Client: A methionine on a loop of my target lies against several binder side chains at once. The target is an ester cyclase from Lewinellaceae, possibly one domain of it, and the binder is an 85-residue minibinder.

Target sequence: MKSLFILSALFAALSFSTLQAQEKDAGKIVTHYFAWVDAGNLDAVGELLTDDFTVSAPFSPSVTINKMGWKGVGESFKTAFPDMHHEIVDWFASGNKVAVRGVFTGTNTGSMMGNPPSNNKSEVPLTAIFELDGKGKIRSLDIKFDMKNFEAQLMAAPDAGKTNN

Starting binder: MSEEERKMFIIALVTQNAEEAKANPEPIKKVTSDGEEYDIRIIEAEDDDGEERPYALVRVDGRRYLAKLNDEGIVLAVLPLPPEG

Computed backbone of the complex, before any changes:
């Protein structure tokens, strides 16, 4: 009877320790994800994603983007913003989900989807919810940010203090 | 949806369907979660340098787009085409 109680308590303690380790690994996964995105190392990003990875983004509300489509978006952003950076402001994990609050920064010094560079700087708050597969990979990503704010920063007139002196 | 949002959407559509579209001589047809149809076809055309290269012709939401690809299938530019008719 006492031996059965001790075994049950030990099993519960092991379960809590596993959950804490999983949450620490979750933070490392999302940190590595953004670091590889910023570096433009999309092969390394792909290694963090499951084969059935999907993403939801503000520009694709009616089509689920798969791993290859997200690679295409990532390449387009890195071309347009060679200095891009995603800062993680804070994050928390619960179960297999990780919620991130972050900020994208970058300067549009490269061609953007066929448009010439604006040379404008961007600073765009974002939120992201990652779903992890429990094996160290990301199964899905839901990213939200204000597209109107982003576009307004891209199209800000540079001539207010710079041109036509 | 702004023009920039639309272009990002087209990049995702083209990139994720490019291998299937290259393998198929006919346009591949897909349906969005909203029930709208889109199709993608790879065409050959000359670029500004006179080199023949693949482009993706996309029809979605009653509009057509031409996506310029590099040799690796990366979308370099998205151009909206004039309305049909």
């Amino acid at each position: 009877m006492k031996s059965l109680f001790i075994l049950s308590a030990l099993f519960a303690a092991l379960s809590f320790s596993t959950l804490q380790a999983q949450e620490k690994d979750a933070g490392k996964i999302v940190t590595h994800y953004f670091a590889w995105v910023d570096a433009g190392n999309l092969d390394a990003v792909g290694e963090l994603l499951t084969d059935d990875f999907t993403v939801s983004a503000p520009f694709s509300p009616s089509v689920t983007i798969n791993k290859m489509g997200w690679k295409g978006v990532g390449e387009s952003f890195k071309t347009a913003f060679p200095d891009m950076h995603h800062e993680i402001v804070d994050w928390f994990a619960s179960g297999n989900k990780v919620a991130v609050r972050g900020v994208f920064t970058g300067t549009n010094t490269g061609s953007m989807m066929g448009n010439p560079p604006s040379n404008n700087k961007s600073e765009v708050p974002l939120t992201a919810i990652f779903e992890l597969d429990g094996k160290g990979k990301i199964r899905s990503l839901d990213i939200k940010f204000d597209m109107k704010n982003f576009e307004a920063q891209l199209m800000a007139a540079p001539d207010a203090g710079k041109t036509n002196n | 949806m702004s023009e920039e949002e639309r272009k990002m959407f087209i990049i995702a559509l083209v990139t994720q369907n490019a291998e299937e579209a290259k393998a198929n001589p006919e346009p591949i047809k897909k349906v969005t979660s909203d029930g709208e149809e889109y199709d993608i076809r790879i065409i050959e055309a000359e670029d500004d340098d006179g080199e023949e290269r693949p482009y993706a012709l996309v029809r979605v939401d009653g509009r057509r787009y031409l996506a310029k690809l590099n040799d690796e299938g990366i979308v370099l530019a998205v151009l909206p085409l004039p309305p049909e008719g």

Consultant: That is target M113, part of a hydrophobic patch with F59, F77, M147 and F150. The binder's first helix runs across this patch and on toward target V63 and I65. The structures are computed, and every gain, loss or tie I describe is likewise an estimate rather than a measurement.

Client: The first trial is A77M in the binder. Is predicted binding up, down or flat?

Consultant: Down. Binder A77, on the fifth strand, only grazes target M113 and G114. With methionine there, the binder cannot be placed reliably on the target. There may be too little room beside that loop for a long side chain. The start remains the current lead.

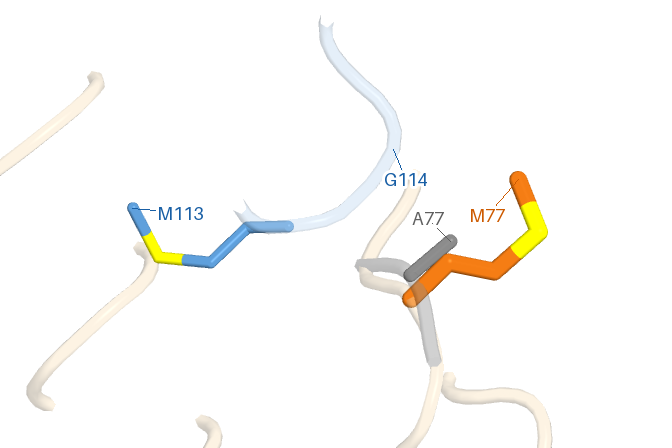
Binder mutation A77M beside target M113 and G114, with the old side chain gray, the new one orange and target residues blue. Throughout, dashed lines are the polar contacts of just the one model drawn; the text follows the consensus of the predictions, so the two can differ.

Client: Will E4F let the binder engage the target more strongly in the predictions?

Consultant: Yes, far more strongly, as modelled. Binder E4, in the first helix, lies against target M113, E151 and M155, with its negative charge close to that of E151. F4 contacts target M112, M113, M147, F150, E151 and L154. I infer a benefit from both removing repulsion and covering a largely nonpolar surface. This variant becomes the current lead.

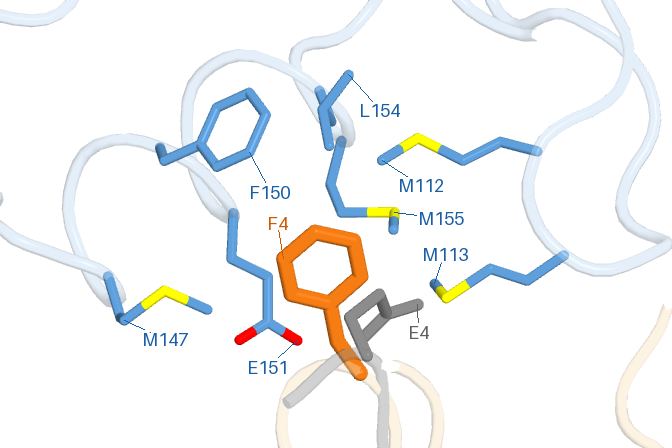
E4F among target M112, M113, M147, F150, E151, L154 and M155.

Client: Could F9H weaken the modelled interaction?

Consultant: Yes, it is predicted to weaken it. Binder F9, also in the first helix, rests on target S60 and V63. Histidine keeps both contacts and adds a hydrogen bond to S60. That bond may not repay the cost of pulling a polar ring out of water and setting it against valine. The mutation is dropped.

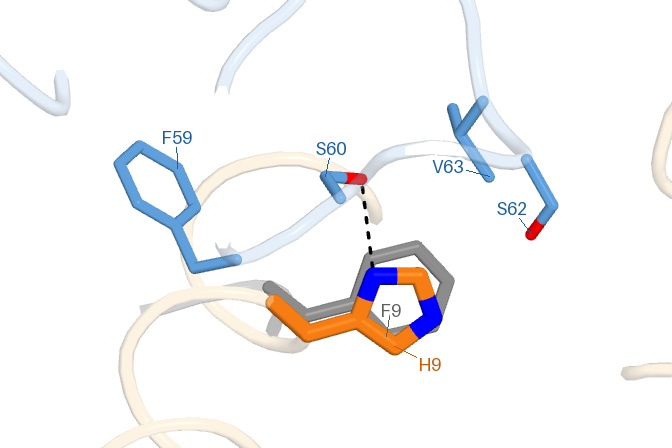
F9H beside target F59, S60, S62 and V63.

Client: Does K7F leave predicted binding intact?

Consultant: No, it is expected to impair binding. Lysine and phenylalanine at this helix position both touch target M113. With the ring present, however, M113 loses its contact with binder M8 and its backbone hydrogen bond with binder V78. The ring may disturb how the target loop sits, at least in this design. K7 stays.

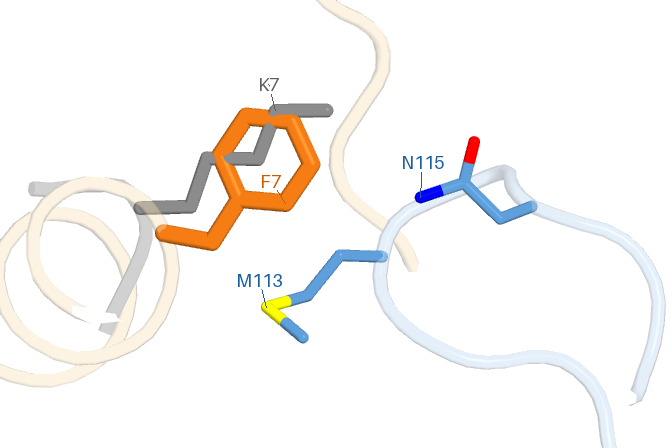
K7F beside target M113 and N115.

Client: Up, down or flat: computed binding after I11W?

Consultant: Down. Binder I11, in the first helix, touches target G72, V73 and M113. Tryptophan gives up G72 and reaches F59, S76 and F77. New polar contacts form elsewhere, but binder E5, F9 and T15 lose touch with target M147, S60 and M68, respectively. Perhaps the bulky ring shifts the helix, costing more than it adds. I11 stays.

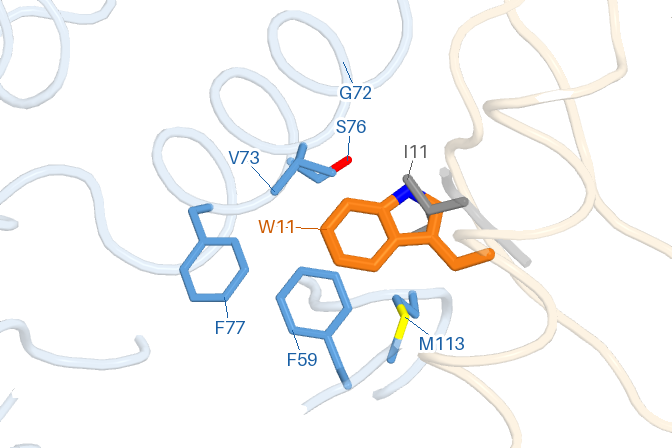
I11W among target F59, G72, V73, S76, F77 and M113.

Client: Will F9L give a stronger predicted hold on the target?

Consultant: Yes, a stronger one is expected. Leucine keeps the contacts with target S60 and V63, while binder I11 gains target S76 and binder Q16 gains target M68. Taken with the histidine result, this suggests that the spot suits a nonpolar side chain smaller than phenylalanine. F9L joins the current lead.

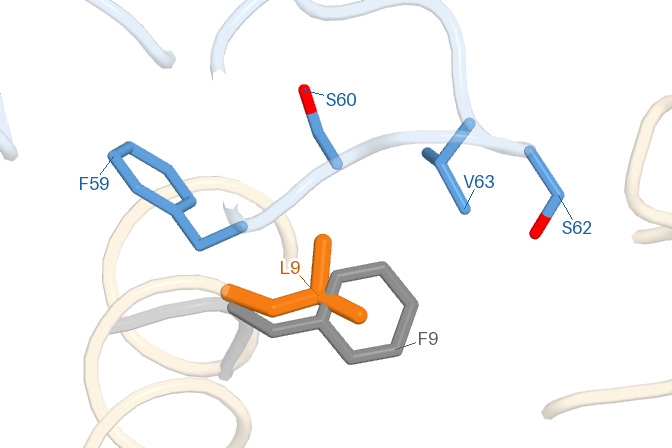
F9L beside target F59, S60, S62 and V63.

Client: Could L79E weaken the computed interaction?

Consultant: Unlikely; it is predicted to stay similar. Neither leucine nor glutamate at this position on the binder's fifth strand makes a lasting target contact, so the new charge has no evident partner. The current lead is unchanged.

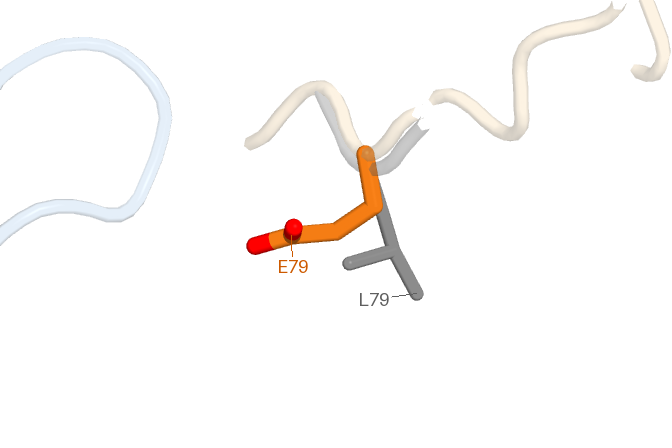
L79E, with no target residue near enough to draw.

Client: Does K22R leave modelled binding intact?

Consultant: Yes, essentially untouched. This exchanges one positive side chain for another farther along the first helix, and neither settles against the target. K22 stays.

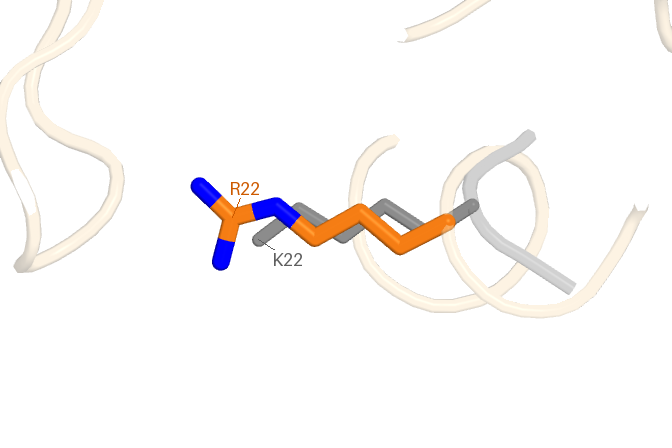
K22R, with no target residue near enough to draw.

Client: And predicted binding after D34E: up, down or flat?

Consultant: Flat. Binder D34 sits in a loop against target S62, and glutamate keeps that contact and the same charge. The extra length appears to offer little, so D34 stays.

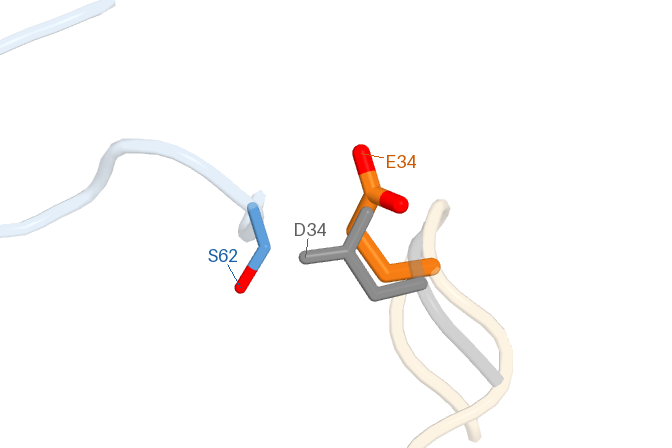
D34E beside target S62.

Client: Will K30I make the modelled binder engage more strongly?

Consultant: Yes, more strongly, by prediction. Binder K30, on the first strand, has no persistent target contact, whereas isoleucine just brushes target V63. A beta-branched, nonpolar residue suits both a strand and a neighboring valine. Still, the touch is light and other contacts come and go, so the contacts do not fully explain the gain. K30I is carried forward.

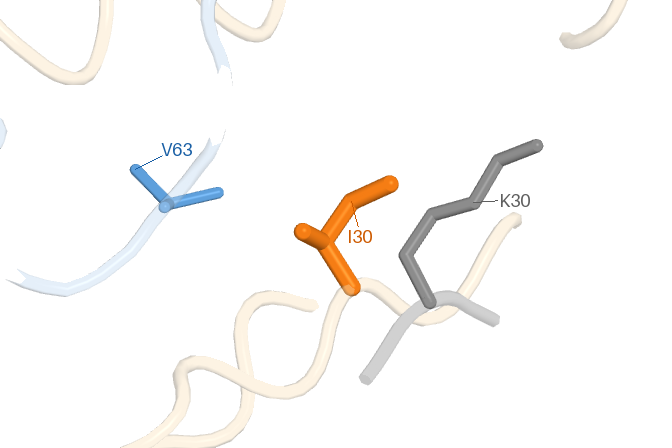
K30I beside target V63.

Client: Could T15S weaken the predicted interaction?

Consultant: Unlikely; it is expected to stay about the same. Binder T15, in the first helix, rests on target M68 and G72. Serine, lacking the methyl group, only skims those residues and G69. Close packing here seems to contribute little. The current lead keeps T15.

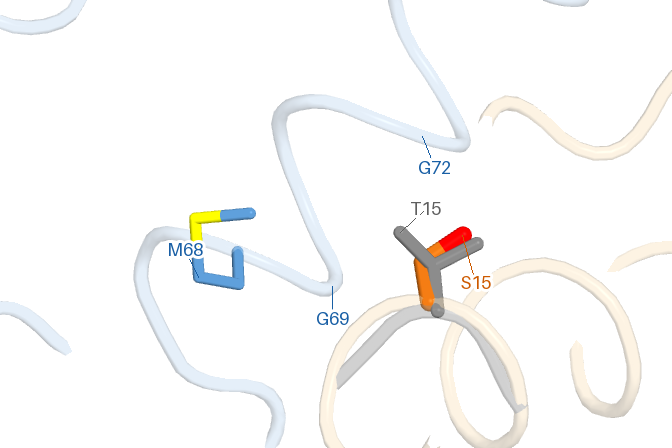
T15S beside target M68, G69 and G72.

Client: Does K7F+A12S leave computed binding intact?

Consultant: Yes, it is predicted to be much the same. In the binder's first helix, position 7 still touches target M113, and position 12 still touches target I65 and G69. Binder M8 and I11 lose M113, while binder F4 gains target F59 and F77 and loses L154. K7F alone fares worse on an earlier lead, so either A12S or the intervening mutations may offset it. Neither mutation is kept.

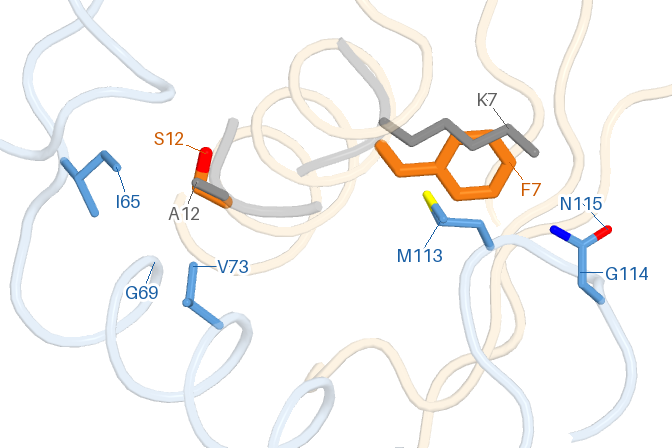
K7F+A12S with target I65, G69, V73, M113, G114 and N115.

Client: Up, down or flat: modelled binding after V78L+L79E?

Consultant: Up. On the binder's fifth strand, L78 keeps the backbone hydrogen bond that valine makes to target M113, and position 79 still has no stable contact. Binder E5 also no longer sits close to the like charge of target E151. The earlier tie for L79E points toward V78L, but that mutation is never tried alone, and the local contacts do not explain the gain. Both enter the current lead.

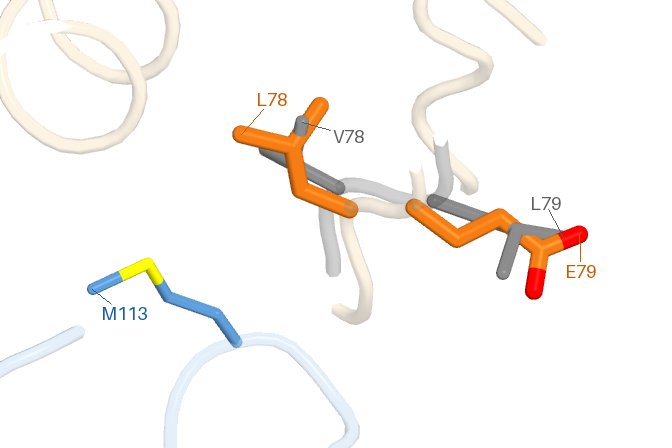
V78L+L79E beside target M113.

Client: Will F4Q+T15A let the binder engage more strongly in the predictions?

Consultant: No, far less strongly, as computed. Binder F4 fills the patch around target M147 and F150, and binder T15 meets target M68 and G72. With both replaced, no dependable bound arrangement emerges. I suspect the polar glutamine, given how glutamate fares there and how well position 15 tolerates serine, but this trial cannot separate the two mutations. Both are dropped.

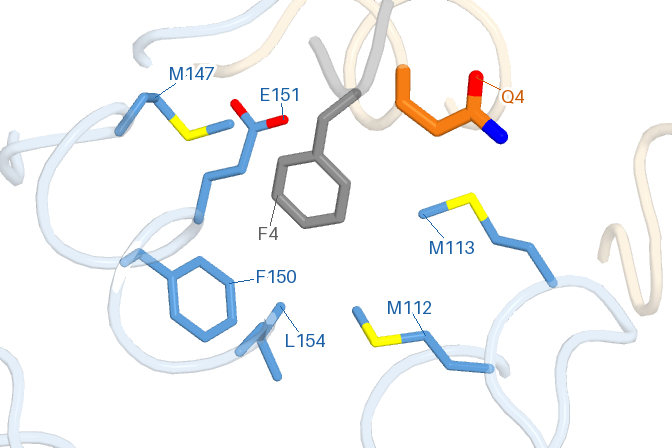
F4Q, laid onto the earlier design's pose, among target M112, M113, M147, F150, E151 and L154.

Client: Could F4L weaken the modelled interaction?

Consultant: Unlikely; it is predicted to stay similar. Leucine keeps target M112, M147, F150 and E151 but misses M113 and L154. Target M113 also loses its backbone bond to binder L78 and gains a hydrogen bond from binder K7. Position 4 seems to need hydrophobic bulk, though not necessarily a ring. F4 stays.

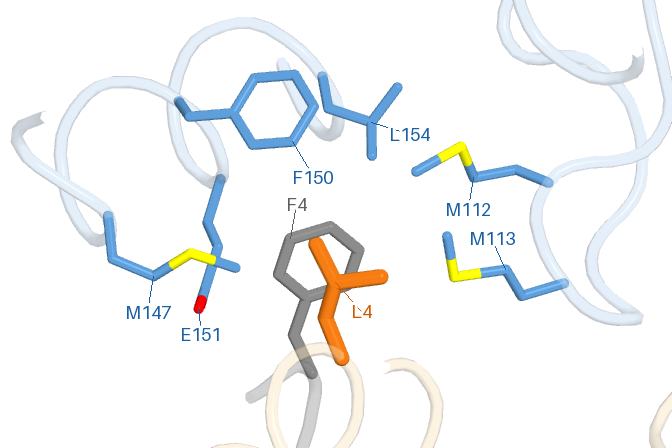
F4L among target M112, M113, M147, F150, E151 and L154.

Client: Which design ranks best overall?

Consultant: The one carrying E4F+F9L+K30I+V78L+L79E. It is predicted to bind far better than the start, and its interface is modelled with confidence.

Its sequence: MSEFERKMLIIALVTQNAEEAKANPEPIKIVTSDGEEYDIRIIEAEDDDGEERPYALVRVDGRRYLAKLNDEGIVLALEPLPPEG

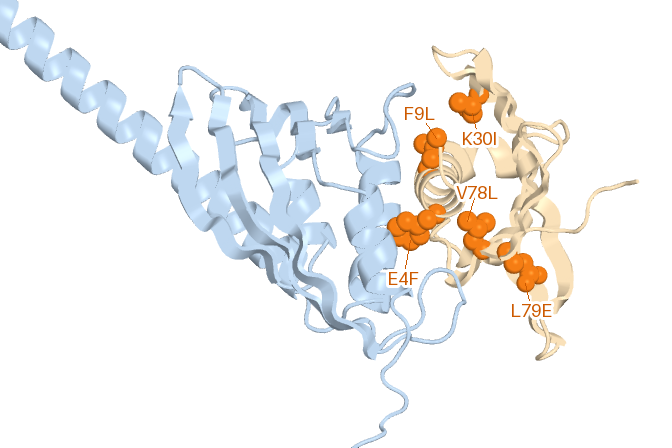
The whole final complex, with the target pale blue, the binder pale orange and side chains that differ from the start as orange spheres.

Client: So what does this target want from a binder?

Consultant: The predictions favor a helix with a nonpolar face. Binder position 4 matters most clearly, with phenylalanine or leucine against target M112, M147 and F150. Binder M8 and I11 pack around target M113, and leucine is the best residue tried at position 9, beside target V63. Isoleucine at binder position 30 is also favored, as is the L78 and E79 pair.

Hydrogen bonds border this core, joining binder S2 to target E151, binder Q16 to the backbone of target T64 and N66, binder S33 and D34 to target S62, and binder L78 to target M113 through their backbones. Their individual worth is not established. Binder positions 15, 22 and 34 tolerate conservative changes.

The predictions argue against an acidic residue at binder position 4, next to target E151, and probably against a neutral polar one too. They also disfavor histidine at 9, tryptophan at 11, methionine at 77 and, on its own, phenylalanine at 7. Overall, they favor nonpolar side chains sized to their place, without extra bulk crowding the target's M113 loop.